Edits to an antibody Fv directed at a bacterial cupin domain protein

The target was a bacterial cupin domain protein: MKVIDHAKQPLDTWRDGVMTRMRVSATVGARQLCIFEQYCDPGLGAPVHLHAVEEVLEIIAGTAEITVHDATVTVGADQSVLIPAGARHSFRNVGRDILHVRATLAAPIFEASYADRNEIARRYVPDEA

The starting Fv, numbered sequentially along each chain, was: VH: EVQLVQSGAEVKKPGASVKVSCKASGYNFLLYNTYWVRQAPGQGLEWIGEIIPLYGKKNFNEKFKSRATLTVDTSTSTAYLELSSLRSEDTAVYYCARLYERSYWGQGTLVTVSS VL: DIQMTQSPSSLSASVGDRVTITCKASQNNPKFFAWFQQKPGKAPKGLIRSATTLESGVPSRFSGSGSGTDFTLTISSLQPEDFATYYCQQATYTSVTFGQGTKVEIK

This is the structural model for those sequences.
Amino acid sequence: MKVIDHAKQPLDTWRDGVMTRMRVSATVGARQLCIFEQYCDPGLGAPVHLHAVEEVLEIIAGTAEITVHDATVTVGADQSVLIPAGARHSFRNVGRDILHVRATLAAPIFEASYADRNEIARRYVPDEA
Amino acid sequence: EVQLVQSGAEVKKPGASVKVSCKASGYNFLLYNTYWVRQAPGQGLEWIGEIIPLYGKKNFNEKFKSRATLTVDTSTSTAYLELSSLRSEDTAVYYCARLYERSYWGQGTLVTVSS
Amino acid sequence: DIQMTQSPSSLSASVGDRVTITCKASQNNPKFFAWFQQKPGKAPKGLIRSATTLESGVPSRFSGSGSGTDFTLTISSLQPEDFATYYCQQATYTSVTFGQGTKVEIK
Repeated sequence: MKVIDHAKQPLDTWRDGVMTRMRVSATVGARQLCIFEQYCDPGLGAPVHLHAVEEVLEIIAGTAEITVHDATVTVGADQSVLIPAGARHSFRNVGRDILHVRATLAAPIFEASYADRNEIARRYVPDEA
Repeated sequence: EVQLVQSGAEVKKPGASVKVSCKASGYNFLLYNTYWVRQAPGQGLEWIGEIIPLYGKKNFNEKFKSRATLTVDTSTSTAYLELSSLRSEDTAVYYCARLYERSYWGQGTLVTVSS
Repeated sequence: DIQMTQSPSSLSASVGDRVTITCKASQNNPKFFAWFQQKPGKAPKGLIRSATTLESGVPSRFSGSGSGTDFTLTISSLQPEDFATYYCQQATYTSVTFGQGTKVEIK
């Protein structure tokens, strides 16, 4: 059993106006999933990307516009979107306050394929022990 | 419960500055804009500007941009409006507010500018 | 900046009357729209957000409608506690503008 104190985990800037906290991942011993949260300024979010694994994107606070393939929905607090493995998706904050989302991936690290080659595609990979 | 509690009334002379505080409680202060709105006697509501504490992102009404400073102290969940080069027409009640999902307003701070 | 023009600037009405207040934006680009109520000596109180959604605890006699440049607040049956000044408010991602207000008085 491992207790993780989220208050001690850093907020990492992934993009201007987008901070991420990795709550559970391989860096704390997870082997099958990761859970991270993001705080997005108005108008910002994640560009089009996909994961090799299934994702759940839960809205904790605020309002998001989420596009999966060609379908777009608006979701708010206490709603989740189930995103199939390999499905291209994006989201953005359509409110005036911070969008707070929590994501679960069926993989122990963050790994994504982006159209924009400047995006970091793999994150929270543990150092070789 | 959500509360916004403002500092007390101020009397200032023309040319001085005033700094109004707004202490937030009952919500995650970092994630929401704190709005600053004033109301001169007998007049309507006038937006001064706003700040999102997490990033310190600010937006201003152009009328105030050169004289208004918005800051936050995240350790105390307190927002500040400083208005410089005060004139008699700056006499007003100054409100802080949070407006998303449900609106919450501070009690207002009367700033009187007189010689 | 988007300017907001409320009509009328004041009105007199009796308890039970249907009251309609309009707000026009100078441009068809407000992203967010709200209505507020203010009684003398008090801070404003939110009524409607997103043009049509009642805030929690607001009586159902209040309703909002409109889109684009034209927005309406309706009170279906005016009550004694509804005598107040009403403000519309628009916002984009970067700016906020209030209408000049509509004072609703006892006839």

All structures and binding outcomes were computed, and none was measured.

The interaction between the target and the heavy-chain Asn33Ser variant was predicted to suffer. Asparagine had hydrogen-bonded to the backbone of target Arg96, whereas the shorter serine kept only its own backbone bond to target Asp97. Losing that side-chain contact may have outweighed gains elsewhere, including a salt bridge from heavy-chain Lys57 to target Asp41. The starting Fv remained the template.

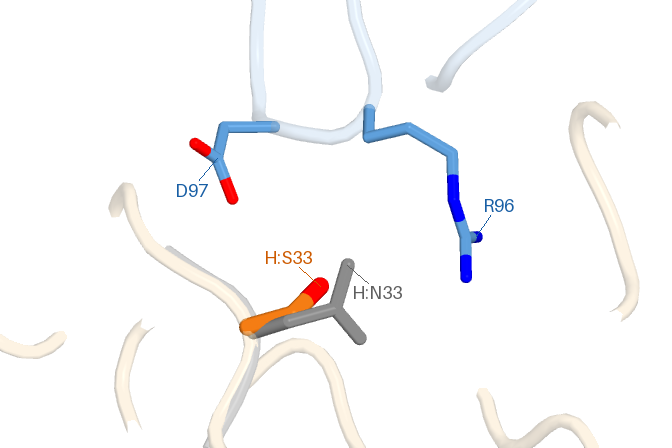
Heavy-chain Asn33Ser, with the old side chain in gray, the new one in orange and target Arg96 and Asp97 in blue. The close-ups each come from a single predicted structure, whose polar contacts are dashed; the description keeps to bonds found in a majority of the models.

With heavy-chain Tyr100His, predicted binding went up. In CDR-H3, tyrosine had rested against target Asp97, while histidine lay against target Arg96 and hydrogen-bonded to it. The smaller polar ring probably helped by adding to the hold on this arginine, which both chains already engaged. This design became the template.

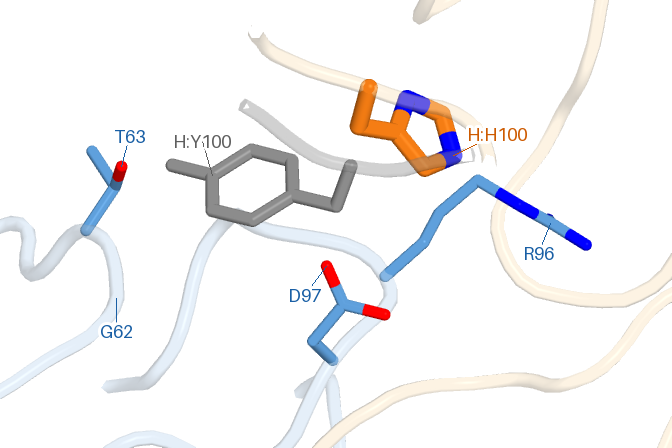
Heavy-chain Tyr100His near target Gly62, Thr63, Arg96 and Asp97.

Per the model, heavy-chain Tyr32His probably left recognition of the target intact. Both CDR-H1 rings touched target Asp97, and histidine added a hydrogen bond to it. However, heavy-chain Tyr55 lost its bonds to the backbone of target Met19 and Tyr39, perhaps cancelling the gain. The template was unchanged.

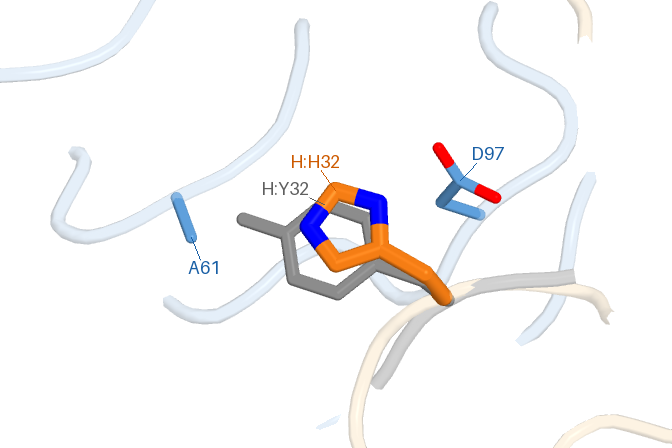
Heavy-chain Tyr32His near target Ala61 and Asp97.

For heavy-chain Tyr32His/Leu54Phe with light-chain Ala91Gly, the modelled interaction suffered. Histidine again bonded to target Asp97, and phenylalanine in CDR-H2 touched target Tyr39 and Ile98, as leucine had. Target Arg96, however, lost both its contact with the light-chain alanine and its hydrogen bond to heavy-chain Tyr35. A looser hold on the arginine was a plausible cause, and the design was set aside.

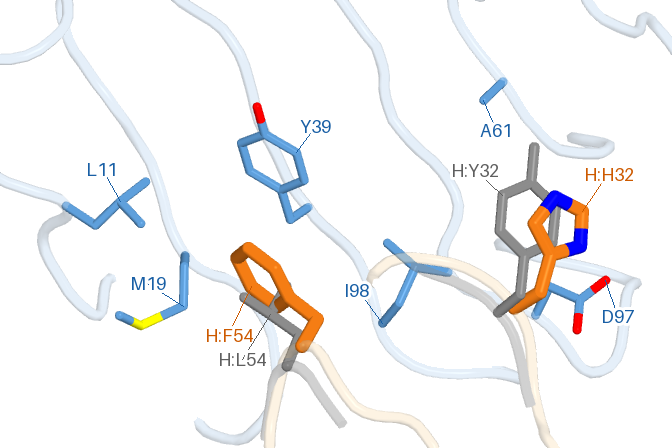
Heavy-chain Tyr32His/Leu54Phe near target Tyr39, Asp97 and Ile98.

With heavy-chain Tyr32His/His100Gly and light-chain Lys31Arg, computed binding went up. The new histidine bonded to target Asp97, while glycine gave up the CDR-H3 ring's contacts with target Arg96. In CDR-L1, where lysine had made no lasting contact, arginine reached target Val94, though it also approached the like charge of target Arg92. No single edit could be credited, and all three entered the template.

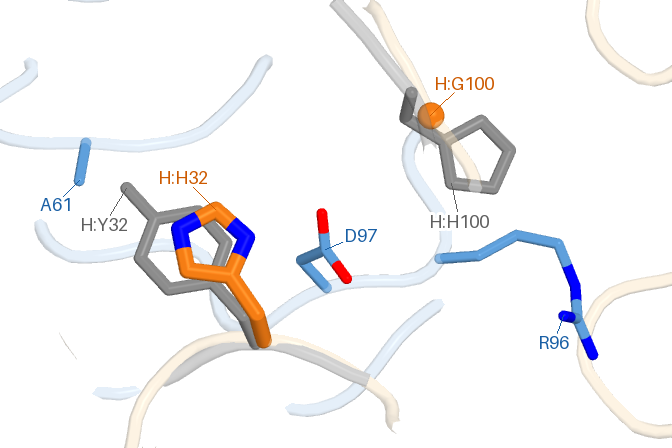
Heavy-chain Tyr32His/His100Gly near target Ala61, Arg96 and Asp97.

Per the model, heavy-chain Tyr35Leu/Leu54Ile with light-chain Thr92Tyr probably impaired recognition severely. In the template, heavy-chain Tyr35 and the backbone of light-chain Thr92 had hydrogen-bonded to target Arg96, and heavy-chain Leu54 had touched target Tyr39 and Ile98. Leucine lacks the tyrosine's hydroxyl, but the variant could not be placed reliably on the target, so the cause remained uncertain. The edits were dropped.

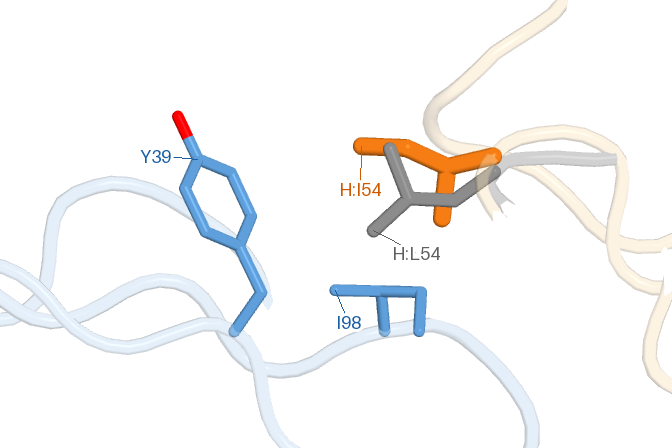
Heavy-chain Leu54Ile, laid onto the template's pose, near target Tyr39 and Ile98.

The interaction between the target and the heavy-chain Asn33Lys/Leu54Phe/Tyr55Asn variant was predicted to benefit. Lysine lay along target Arg96 in place of the earlier hydrogen bond. Phenylalanine extended leucine's contacts with target Tyr39 and Ile98 to Leu11 and Met19, covering more of a hydrophobic patch. Asparagine kept the tyrosine's hydrogen bond to target Asp41 but shed its other contacts.

Elsewhere, heavy-chain Lys57 formed salt bridges with target Asp16 and Asp41, and target Arg96 exchanged a salt bridge with heavy-chain Glu50 for a hydrogen bond with light-chain Gln89. Phenylalanine had reached no further than leucine in its earlier design, suggesting that its fit depended on its neighbours. This design became the template.

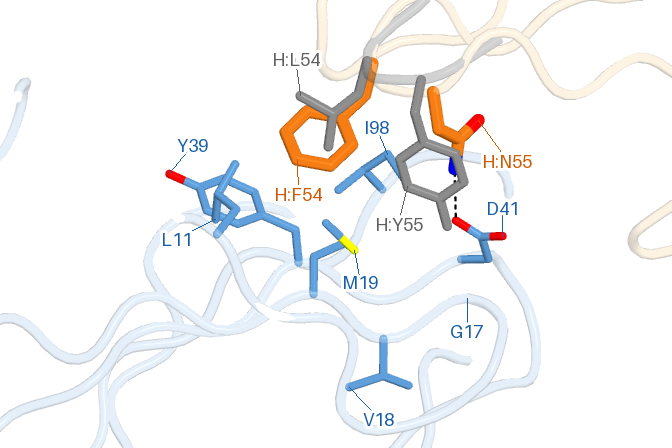
Heavy-chain Leu54Phe/Tyr55Asn near target Leu11, Met19, Tyr39, Asp41 and Ile98.

With heavy-chain Lys33Tyr/Ile52Leu/Arg102Glu, predicted binding went down sharply. Tyrosine still touched target Arg96, leucine still touched target Ile98, and neither residue at position 102 engaged the target consistently. Hydrogen bonds were lost from light-chain Gln89 to target Arg96 and from light-chain Tyr93 to target Arg92, but the edited sites themselves did not explain so large a fall. The template was retained.

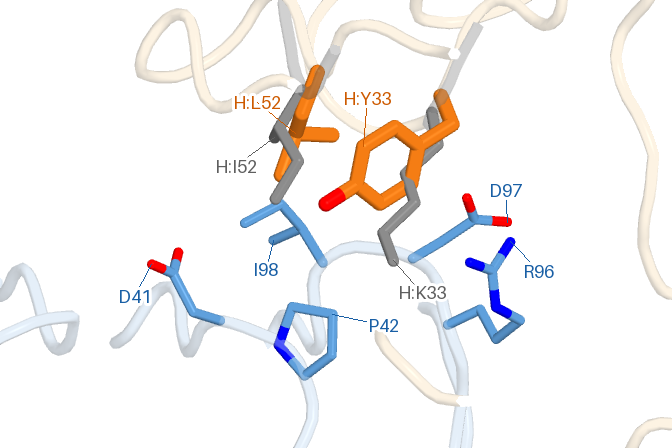
Heavy-chain Lys33Tyr/Ile52Leu near target Pro42, Arg96, Asp97 and Ile98.

According to the model, heavy-chain Gly56Asp probably left recognition intact. Neither glycine nor aspartate at this CDR-H2 position made a persistent target contact, which may explain why the added charge was tolerated. The edit was not carried forward.

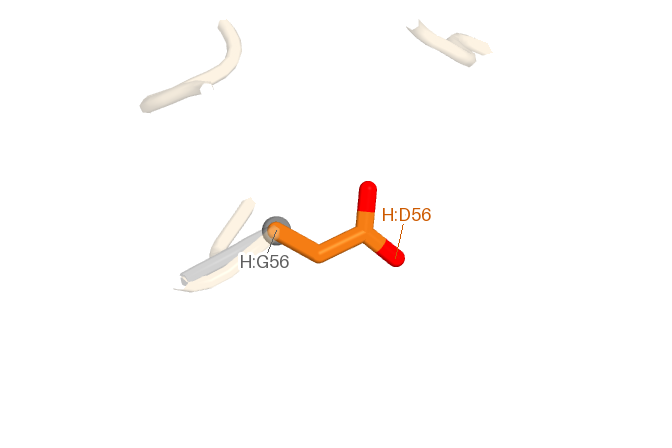
Heavy-chain Gly56Asp, with no target residue close enough to be drawn.

For heavy-chain Tyr35Arg/Phe54Val with light-chain Gln89Glu, the computed interaction suffered greatly. Glutamate turned a hydrogen bond with target Arg96 into a salt bridge, but arginine replaced the tyrosine's bond to that residue with a nearby positive charge. Valine only grazed target Leu11 and Ile98, and heavy-chain Leu31 lost its hold on the latter. Repulsion and reduced hydrophobic cover may both have contributed, and the design was discarded.

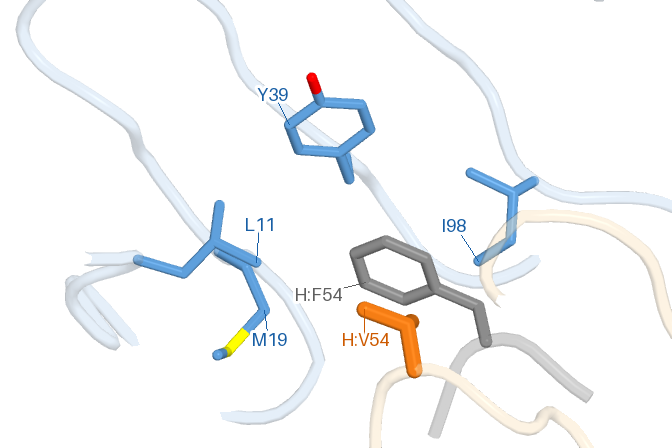
Heavy-chain Phe54Val near target Leu11, Met19, Tyr39 and Ile98.

With heavy-chain Leu31Phe/Leu99Ile and light-chain Tyr93Leu, modelled binding went down. Both heavy-chain positions kept their contacts. In CDR-L3, leucine still touched target Pro42 and Gly43, but lost the tyrosine's contact with target Val94 and its hydrogen bonds to target Arg92 and the Asn93 backbone. These losses offered the likeliest explanation, although the edit was not tested alone. The template stood.

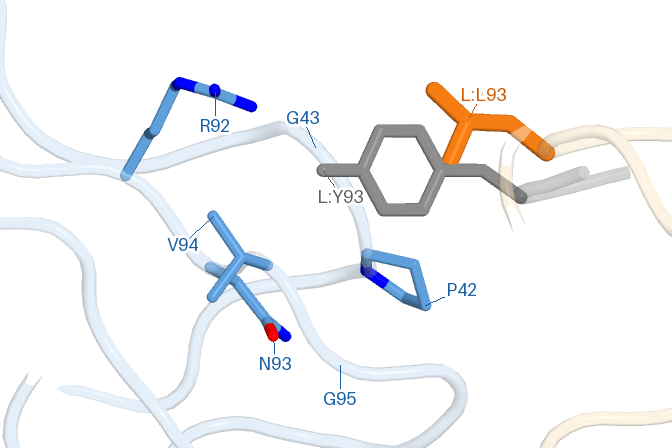
Light-chain Tyr93Leu near target Pro42, Gly43, Arg92, Asn93 and Val94.

Per the model, heavy-chain Leu31Phe/Lys33Leu with light-chain Tyr93Leu probably impaired recognition greatly. Phenylalanine again preserved its site's contacts, and the light-chain losses recurred. In addition, heavy-chain Leu33 touched target Pro42 instead of Arg96, which also lost its bond to heavy-chain Tyr35. Weaker enclosure of the arginine may have deepened the fall, and none of the edits was kept.

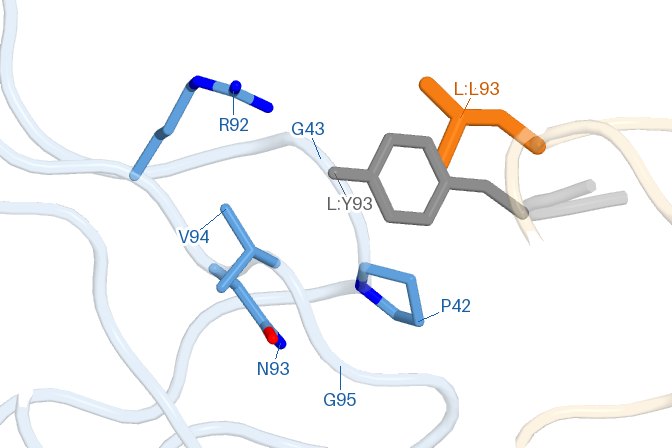
Light-chain Tyr93Leu beside target Pro42, Gly43 and Arg92 through Gly95.

The interaction between the target and the heavy-chain Phe54Arg variant was predicted to suffer. Arginine kept contact with target Met19 and formed a salt bridge with target Asp41, but left Leu11, Tyr39 and Ile98 of the hydrophobic patch. The Fv shifted, breaking the bonds from heavy-chain Leu31 to target Ile98 and from heavy-chain His32 to target Asp97. A charge pair apparently could not replace the ring's nonpolar contacts, and the template kept phenylalanine.

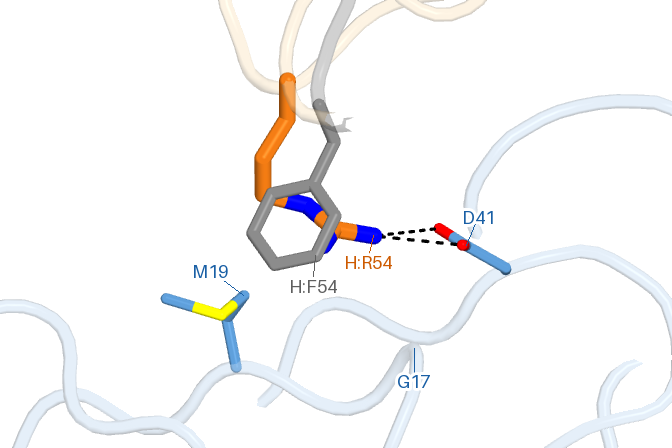
Heavy-chain Phe54Arg, with the template laid onto the new pose, near target Gly17, Met19 and Asp41.

With heavy-chain Leu31Arg and light-chain Tyr93Asp/Val96Ile, expected binding went down steeply. Arginine kept the backbone bond to target Ile98 but exchanged target Tyr39 for target Ala61 and His100. Aspartate lost the tyrosine's hydrogen bonds and merely brushed target Gly43, while isoleucine, like valine, scarcely reached target Arg96. Either newly charged residue could have been responsible, and the design was dropped.

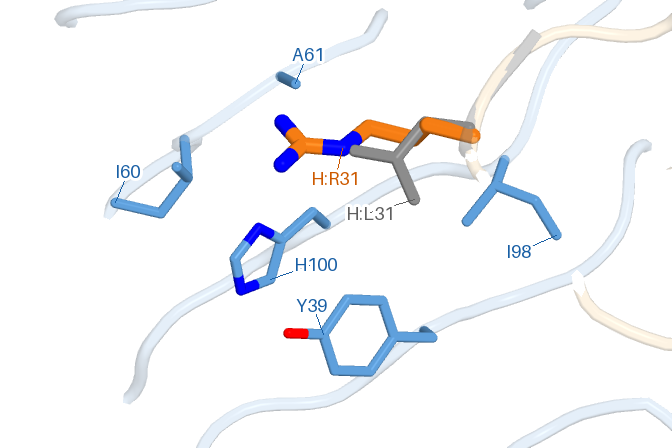
Heavy-chain Leu31Arg near target Tyr39, Ala61, Ile98 and His100.

In the model, light-chain Phe32Ile probably impaired recognition severely. The CDR-L1 phenylalanine had spanned target Val94, Gly95 and Arg96, whereas isoleucine reached only the arginine. Glycine leaves the backbone exposed, and a broad, flat ring presumably covered it better than a branched side chain. The template was unchanged.

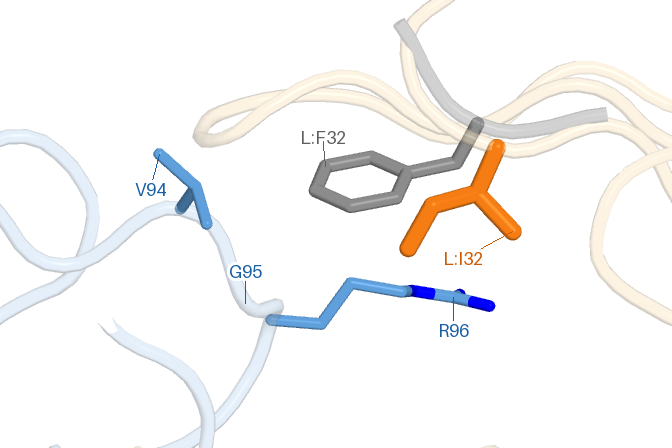
Light-chain Phe32Ile near target Val94, Gly95 and Arg96.

For heavy-chain His32Trp/Lys33Arg with light-chain Ala91Gly, the predicted interaction was essentially unaffected. Tryptophan touched target Asp97 without histidine's hydrogen bond, and glycine gave up only a marginal contact. Arginine lay against target Arg96 and bonded to its backbone despite their like charges. Heavy-chain Glu50 regained its salt bridge to that residue, while light-chain Gln89 lost its bond. Gains and losses appeared to balance, and the template was retained.

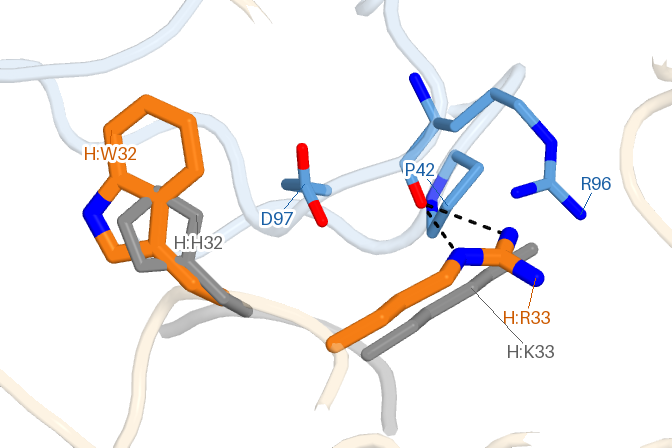
Heavy-chain His32Trp/Lys33Arg near target Pro42, Arg96 and Asp97.

With light-chain Phe32His, computed binding went down sharply. Histidine kept contact with target Gly95 and Arg96 but, like isoleucine, missed target Val94. A new backbone bond from heavy-chain Leu99 to target Arg96 did not compensate. The smaller, more polar ring seemed unable to cover the whole stretch, and the edit was not kept.

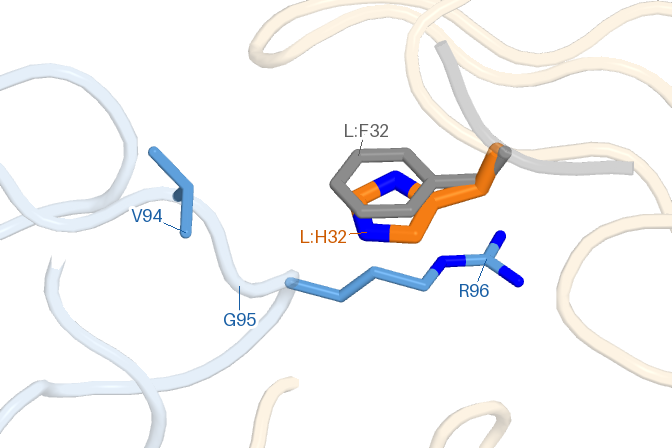
Light-chain Phe32His near target Val94, Gly95 and Arg96.

The best design carried heavy-chain Tyr32His/Asn33Lys/Leu54Phe/Tyr55Asn/Tyr100Gly and light-chain Lys31Arg. It was predicted to bind far better than the starting Fv, through a confidently modelled interface. Its sequence was: VH: EVQLVQSGAEVKKPGASVKVSCKASGYNFLLHKTYWVRQAPGQGLEWIGEIIPFNGKKNFNEKFKSRATLTVDTSTSTAYLELSSLRSEDTAVYYCARLGERSYWGQGTLVTVSS VL: DIQMTQSPSSLSASVGDRVTITCKASQNNPRFFAWFQQKPGKAPKGLIRSATTLESGVPSRFSGSGSGTDFTLTISSLQPEDFATYYCQQATYTSVTFGQGTKVEIK

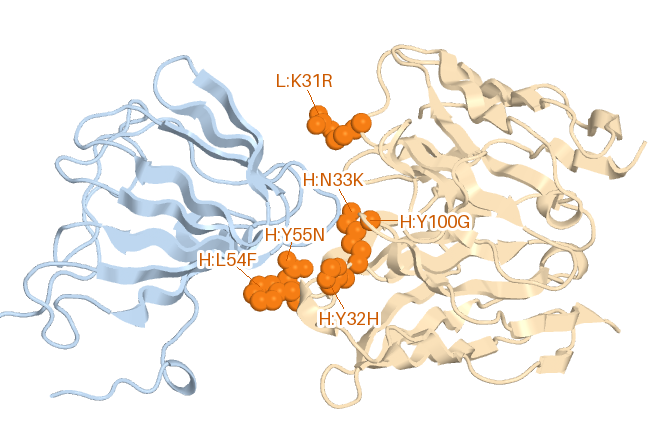
The final complex, with the target in pale blue, the Fv in pale orange and side chains that differ from the start as orange spheres.

Overall, the predictions favored a binder that enclosed the target loop from Val94 to Ile98. Target Arg96 was held by hydrogen bonds from heavy-chain Tyr35 and light-chain Gln89 and flanked by a long side chain, lysine or arginine, at heavy-chain position 33. Heavy-chain His32 bonded to target Asp97, and the backbone of heavy-chain Leu31 paired with that of target Ile98. The light chain fared best with large aromatics: Phe32 to cover the loop, and Tyr93 to combine ring contacts with hydrogen bonds. Beside the loop, the favored arrangement placed heavy-chain Phe54 on the hydrophobic patch, with polar heavy-chain Asn55 at target Asp41 and positive heavy-chain Lys57 at target Asp16 and Asp41.

The predictions most directly disfavored shrinking light-chain Phe32 or replacing heavy-chain Phe54 with a charged residue. On the evidence of combined edits only, they also disfavored replacing heavy-chain Tyr35 or light-chain Tyr93. A new salt bridge or hydrogen bond was generally a poor trade for the contacts of these rings.